# Mutating a helical minibinder against ribosome-binding factor A

The target is ribosome-binding factor A from Bacteroidota.

Target sequence: MAAGSRQKKYSSLLQKDLSEIFQKQMANAFGKAFITITDVEVSPDLSFAKIYLSLMLSDKPSETLEMIRERKSEIRKHLGNRIGKQVRIVPEIAFFIDDTLEKASRMEDILSKLEIPPEEEEEEDDENNED

Starting binder sequence: QQAEELEEMLEILGKVLQIILRDLAMLARFIKTVDDPDEAAQYAEQFKYIREEYIKFLRIYKKVQRILKRVKKAEKKKKKKKQ

Predicted structure:
Amino acid sequence: MAAGSRQKKYSSLLQKDLSEIFQKQMANAFGKAFITITDVEVSPDLSFAKIYLSLMLSDKPSETLEMIRERKSEIRKHLGNRIGKQVRIVPEIAFFIDDTLEKASRMEDILSKLEIPPEEEEEEDDENNED
Amino acid sequence: QQAEELEEMLEILGKVLQIILRDLAMLARFIKTVDDPDEAAQYAEQFKYIREEYIKFLRIYKKVQRILKRVKKAEKKKKKKKQ
């Protein structure tokens, strides 16, 4: 029970501070991309965190991700400066694209390909089609 | 099957809507707190685009809800006939 609470509290801290780092301290470092944190998975010992990103307004999300990964040490330094007095360990971090927004953006296309039954009509409810 | 796919879509869309609302709240806070008017204008422009994404996904969410209701009715009717 306590482990889940610690990880959740730490995850929320990282999410808030990393979002601000991307928007303020490293604004414009990654092109036009609007970078936010969708989820943070923290290891049980709080030494490592997987950071899942939303890359909105990016022309080339995979290139943006590589730019972010290349500057991981700089991002972690900013994180340490912001939270170093609040936590005992600044975690190692790794970045991934959260595909949730991309999945959502394709849904109108998916819906157009599904066989969608019409609204219920009385003829379809008519079980009097006897033989 | 189709209902399960649509339910998964609603779950994904719900997560997206929560993400976008969080992003909009953060941008609103930055607009109110930043001193540089050029930075504030950048955040405001981002807010505008992100808000349009919210409206788009909300529209899709509602459409999927309507379709899911119809699919569930059709599946119930099909199961009844199969008896």

All structures and binding effects here are computed predictions, not measurements.

## Design 1

F57M, V64Q and K77N alter the binder's second helix, where F57 rests on target A104, V64 meets target L111 and K77 has no steady partner. The design underperforms the start by a wide margin in silico. The pose shifts: M57 only grazes target L101, and binder I12 and V16 also lose target A104. Q64 still reaches L111, but a polar amide probably suits that leucine poorly.

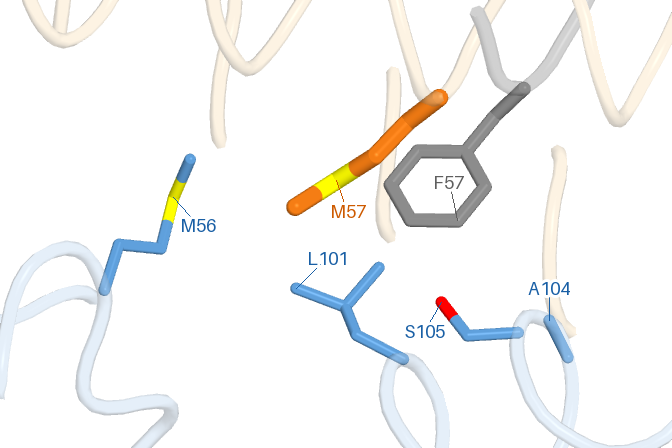
F57M near target L101 and A104, with the old side chain gray, the new one orange and target residues blue. Only one of the repeated predictions is pictured each time, with dashes for its possible hydrogen bonds; the description keeps to bonds found in a majority of the models.

## Design 2

From the start again come K15R and V16G in the first helix, and I60L in the second. K15 touches target T100, V16 covers target T100, L101 and A104, and I60 meets target E108. The set is computed to be favorable and becomes the running best. R15 forms a salt bridge with target D98, and L60 adds target M107. G16 makes little contact, but binder L13, I19 and I20 gain contacts on the same patch, perhaps because glycine lets the helices sit closer.

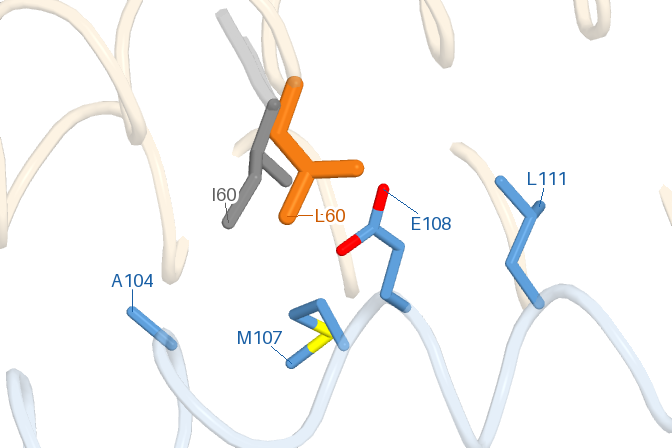
I60L beside target M107 and E108.

## Design 3

F30R, I50M and L60Q replace residues lying against target Q23 and K24, F34 and M56, and M107 and E108, respectively. In silico, this underperforms the running best. R30 trades K24 for F34, M50 trades F34 for target L57, and Q60 hardly engages. Weaker nonpolar packing at 50 and 60 is a plausible cause.

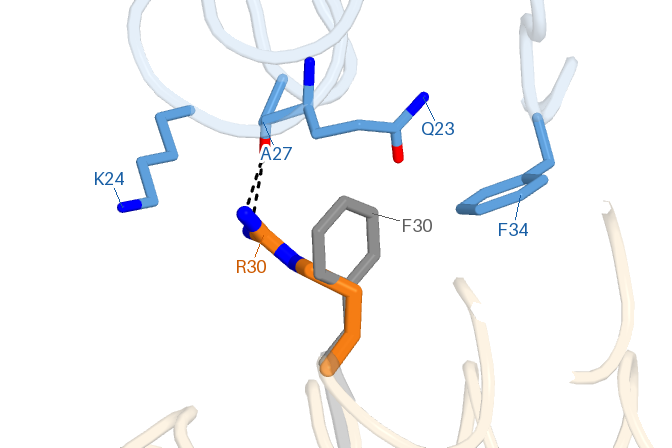
F30R near target Q23, K24 and F34, with the old binder laid onto the new pose.

## Design 4

The mutations are R22M, F30L and Y43F. R22 and Y43 hydrogen-bond to the backbone of target I37 and Q23, respectively, while F30 lies on target Q23 and K24. The computed result is level with the running best, which stays. Both hydrogen bonds vanish, L30 contacts Q23 and target F34, and binder K63 gains a salt bridge with target E108. The bonds seem dispensable, or their loss is offset.

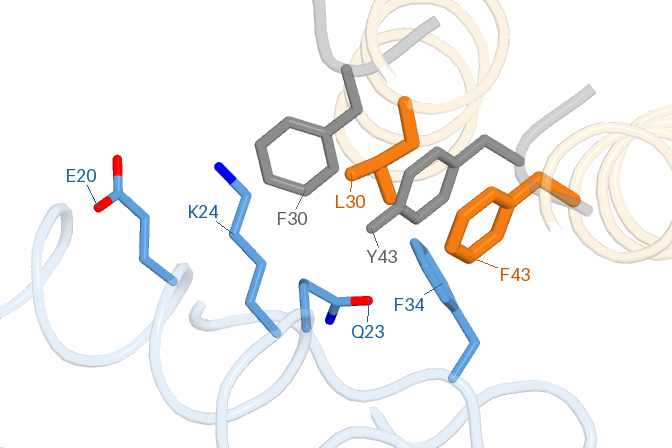
F30L and Y43F near target Q23, K24 and F34.

## Design 5

This design combines I20L, D23S, Y49R and F57Y. I20 touches target L101, D23 meets target F34 and hydrogen-bonds to T36, Y49 leans on target L57, and F57 spans target L101, A104 and S105. It outperforms the running best in silico and replaces it. L20 and R49 keep their partners, S23 keeps F34, Y57 keeps A104 and S105, and binder Q42 gains a hydrogen bond to target N28. Removing an acid beside nonpolar F34 may help, though no mutation is isolated.

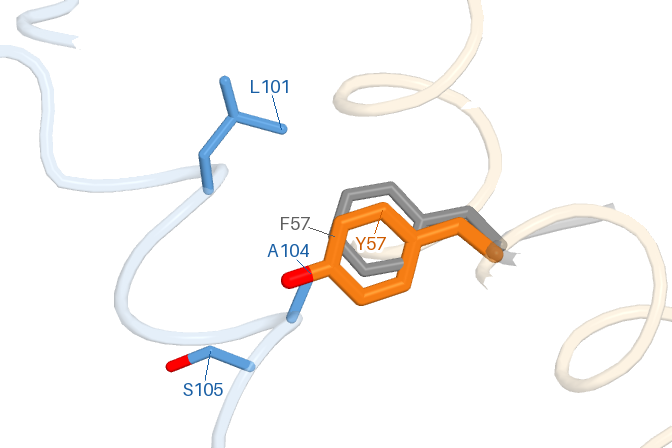
F57Y near target L101, A104 and S105.

## Design 6

Next come E5A, L60F, I67Y and A74V. E5 skims target L114, L60 covers target M107 and E108, I67 meets target L111 and I116, and A74 touches target P117. Computation finds little difference, so design 5 stays. A5 settles on L114, and Y67 and V74 keep their partners. F60 reaches L111 while binder V64 loses it, so the added bulk may just redistribute packing.

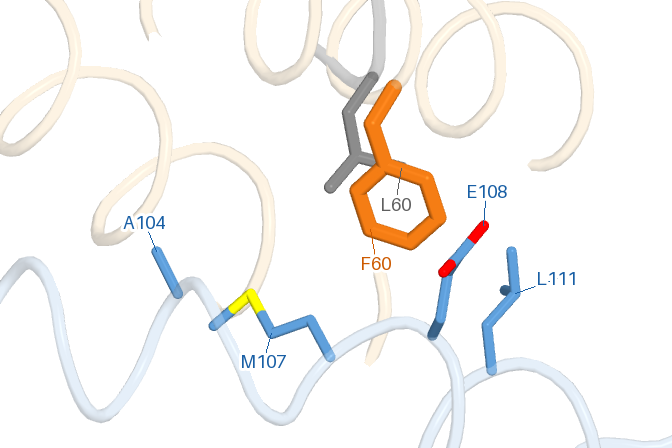
L60F near target M107, E108 and L111.

## Design 7

The mutations are Y43W, R70Y and A74L. Y43 bonds to the backbone of target Q23. In the target's tail, R70 bonds to the P117 backbone and lies along E119, while A74 touches P117. The combination is computed to be unfavorable. W43 moves to target K24, Y70 touches P117 without the bond, and L74 has no steady contact. Binder Q2 and M9 also lose contacts, suggesting a looser hold on this end of the target.

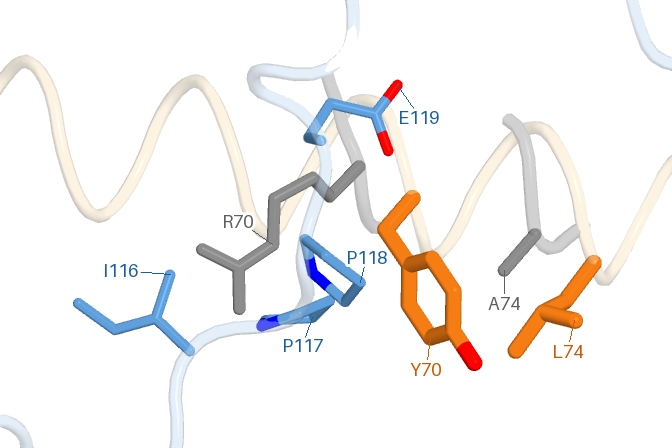
R70Y and A74L near target P117 and E119.

## Design 8

L27M, Y43L and L60F change residues contacting target F34, the Q23 backbone, and M107 and E108, respectively. The design ties in silico with design 5, which stays. M27 keeps F34, L43 has no steady partner, and F60 again gains target L111 as binder V64 loses it. Positions 27 and 60 appear to accept other sizeable nonpolar residues.

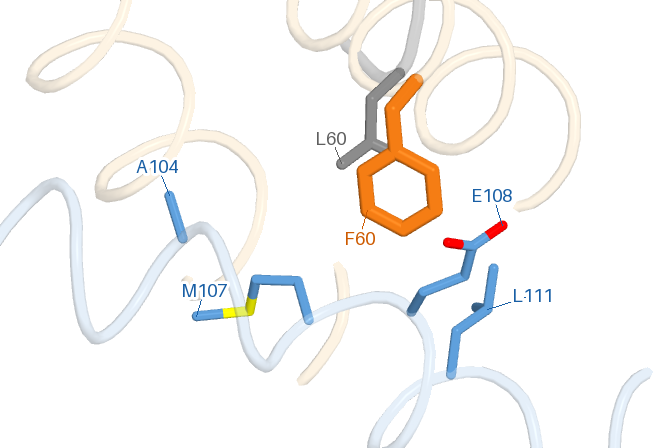
L60F alongside target M107, E108 and L111.

## Design 9

Here the mutations are I12M, Q42M, R70Q and K80S. I12 sits among target K103, A104 and M107, Q42 bonds to target N28, R70 holds the target P117 backbone, and K80 has no steady partner. The computed effect is strongly unfavorable. M12 swaps A104 for target T100, M42 cannot make the amide's hydrogen bond, and Q70 bonds to target E119 instead of P117. Any of these losses could contribute.

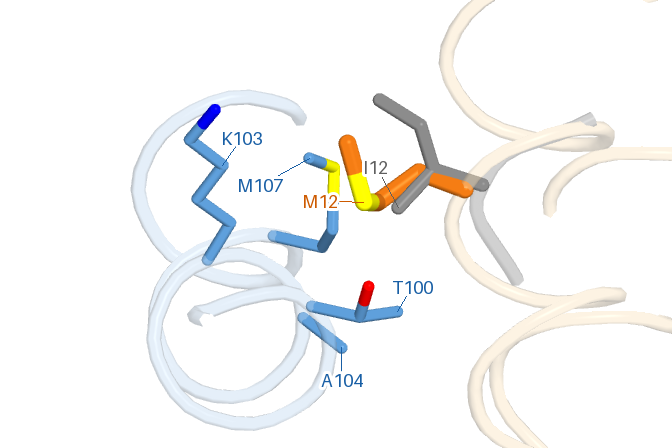
I12M near target T100, K103, A104 and M107.

## Design 10

R29V, R49L and Y57Q replace a salt bridge to target E20, a contact with target L57, and a ring lying on target A104 and S105. The result is computed to be roughly neutral, and design 5 stays. V29 loses the bridge but also removes a positive charge near target K24, so the effects may cancel. L49 keeps L57 and Q57 keeps A104, suggesting that position 57 need not be aromatic.

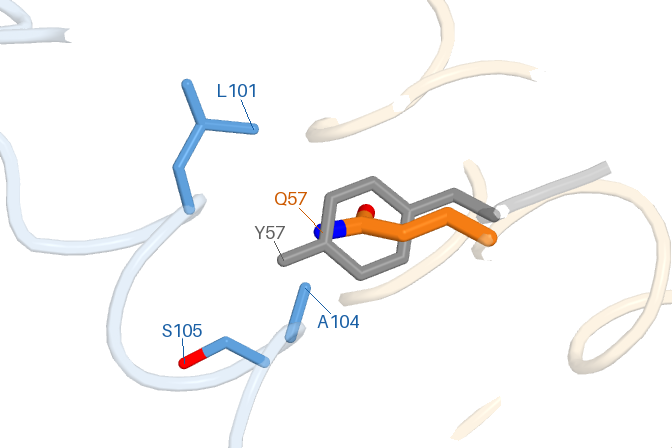
Y57Q near target A104 and S105.

## Design 11

The mutations are R22L, F30L and I67Y. R22 now only brushes target T38, F30 lies on target Q23 and K24, and I67 meets target L111 and I116. This outperforms design 5 in silico and becomes the running best. L22 rests on target T36, binder S23 gains target M56, and L30 and Y67 keep their partners. F30L and I67Y each appeared in neutral designs, so leucine's fit against the target strand at 22 may be the difference, though it is not tested alone.

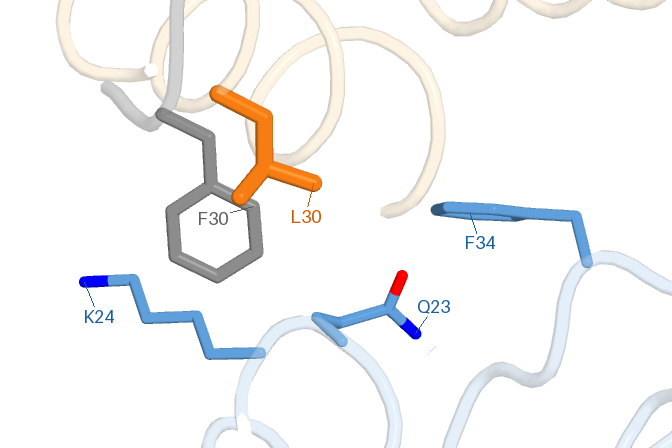
F30L near target Q23 and K24.

## Design 12

This design makes L27S, Y57F, L60G and V71I. L27 touches target F34, Y57 lies on target A104 and bonds to the S105 backbone, L60 covers target M107 and E108, and V71 meets target P117. In silico it underperforms badly. S27 keeps F34, F57 loses the bond, G60 barely reaches the target, and I71 loses P117. Binder Q2, L6 and M9 shed contacts too. Phenylalanine served at 57 earlier, so the gap left at 60 is a likelier culprit.

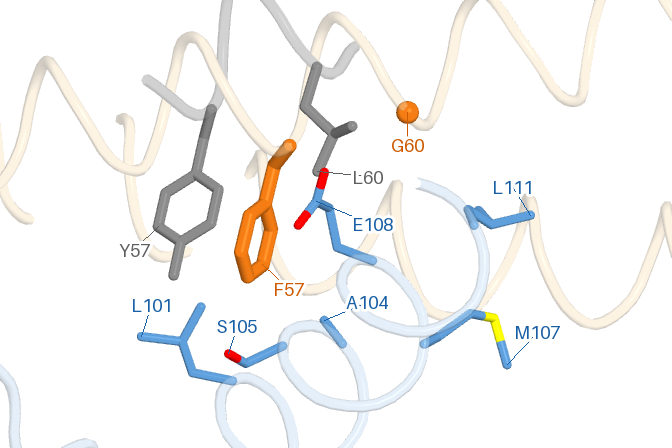
Y57F and L60G near target A104, S105, M107 and E108.

## Design 13

L13V, M26L, I50K and Y67D alter residues on several target patches: L13 on A104 and M107, M26 on Q23 and F34, I50 on F34, M56 and L57, and Y67 on L111 and I116. The set is computed to be highly unfavorable. No reliable pose emerges, so new contacts cannot be read. Placing charges against two nonpolar patches is a likely cause.

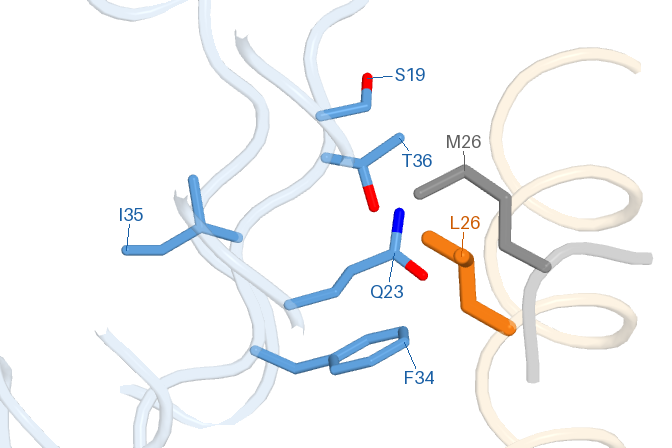
M26L near target Q23 and F34.

## Design 14

The mutations are E5R, L27H and R70L. E5 grazes target L114, L27 touches target F34, and R70 bonds to the target P117 backbone while lying along P118 and E119. The running best outperforms this design in silico. R5 has no steady partner, and H27 keeps F34, although binder S23 loses target F34 and T36. L70 scarcely meets the tail, whose backbone and acidic residues probably suit arginine better.

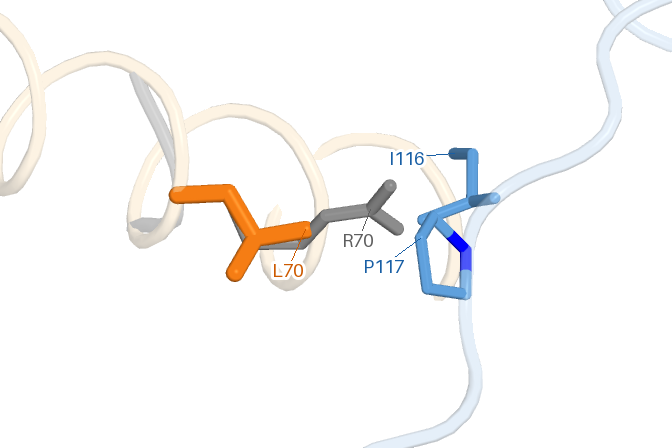
R70L near target I116 and P117, with the old binder laid onto the new pose.

## Design 15

L30F, L60A and K80Q follow. L30 touches target Q23 and K24, L60 covers target M107 and E108, and K80 has no steady contact. The computed effect is unfavorable. F30 keeps only Q23, Q80 stays free, and A60 meets E108 and target L111 but loses M107. Binder Q2, L6 and M9 lose the same contacts as with glycine at 60, suggesting that bulk here helps seat both helices.

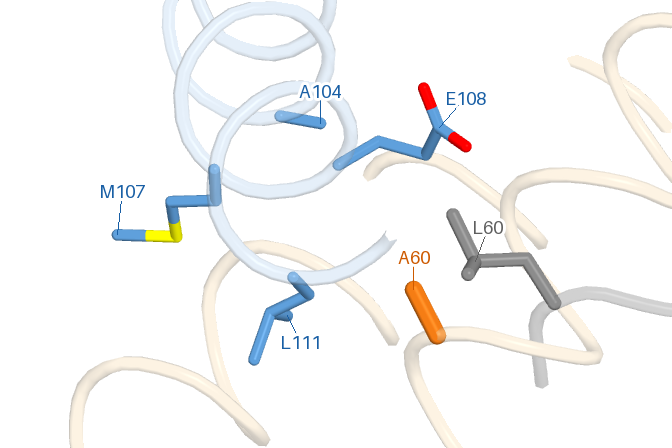
L60A near target M107, E108 and L111.

## Design 16

The mutations are G16Y, S23T and I50Y. G16 lies just off target T100 and L101, S23 touches target F34 and M56 and bonds to T36, and I50 sits on target F34, M56 and L57. The design underperforms sharply in silico. Y16 reaches M56, L101 and target A104, and Y50 bonds to the M56 backbone but loses F34. T23 keeps only F34. Binder L13, L20 and R49 lose contacts, so the new rings may crowd out their neighbors.

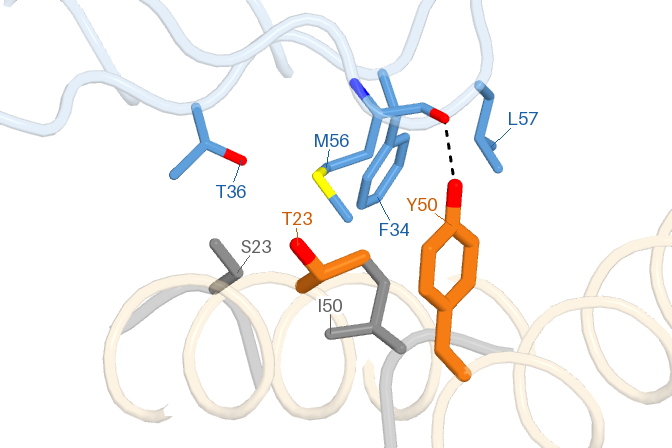
I50Y and S23T near target F34, T36, M56 and L57.

## Design 17

I19N, Y67H and K77V replace residues touching target T38 and T100, touching target L111 and I116, and forming a salt bridge with target E120, respectively. Together they are computed to be very unfavorable. N19 makes only glancing contacts, H67 keeps its partners, and V77 loses the bridge. Binder R15 also loses its bridge to target D98, and L22 and S23 lose their hold on target T36. Isoleucine at 19 may brace this whole region.

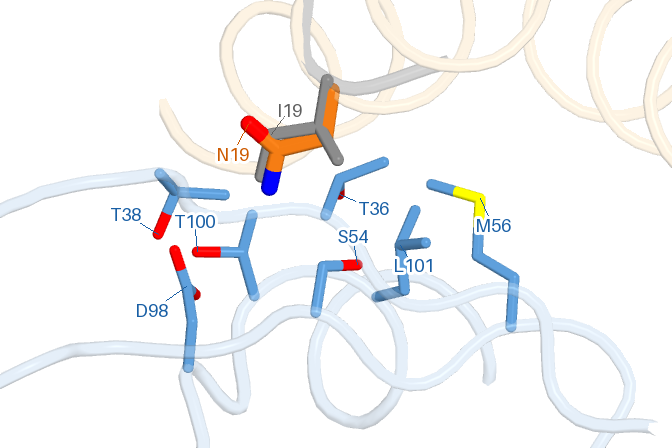
I19N near target T36, T38, D98 and T100.

## Design 18

The mutations are I19L, V64K and Y67W. I19 spans target T38 and T100, V64 touches target L111, and Y67 covers L111 and target I116. In silico, this greatly underperforms the running best. L19 keeps only T38, K64 forms a salt bridge with target E108, and W67 meets target S112 and I116. Both leave L111, and binder L6, M9 and L13 lose contacts. The salt bridge apparently cannot repay the lost nonpolar packing.

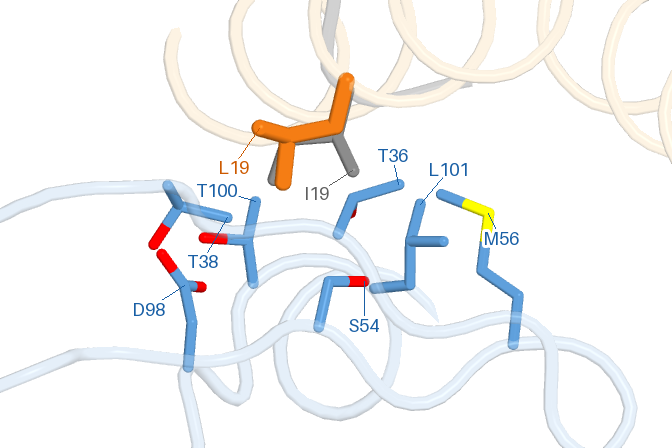
I19L near target T38 and T100.

## The best design

Design 11 is the overall best and far outperforms the start in silico, with a confidently predicted interface. It carries K15R, V16G and I60L from design 2, I20L, D23S, Y49R and F57Y from design 5, and its own R22L, F30L and I67Y.

Final binder sequence: QQAEELEEMLEILGRGLQILLLSLAMLARLIKTVDDPDEAAQYAEQFKRIREEYIKYLRLYKKVQRYLKRVKKAEKKKKKKKQ

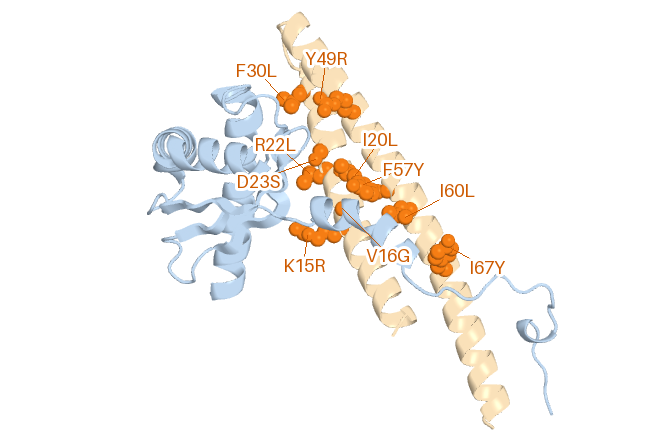
The final complex, with the target pale blue, the binder pale orange and side chains that differ from the start as orange spheres.

## What the predictions favor

Because mutations came in groups, these preferences are inferences. The predictions favor nonpolar cover along the target's helix from T100 to L111 and the loop beyond, supplied by binder L6, M9, I12, L13, L20, L60, V64 and Y67. Position 60 takes leucine or phenylalanine, and 67 takes isoleucine or tyrosine.

On the target's strands, they favor binder I19 against T38, L22 and S23 against T36, and M26, L27 and I50 around F34. Small residues appear to suit binder positions 16 and 23. Polar contacts complete the interface: binder R15 with target D98, R70 with the target P117 backbone, and K77 with target E120. Binder positions 29, 43, 49 and 57 look more tolerant.

The predictions argue against small or polar residues at binder position 60, polar or charged ones at 64, charges at 50 or 67, and large rings at 16 or 50. Every design replacing binder I19, I50, V64 or R70 underperforms in silico.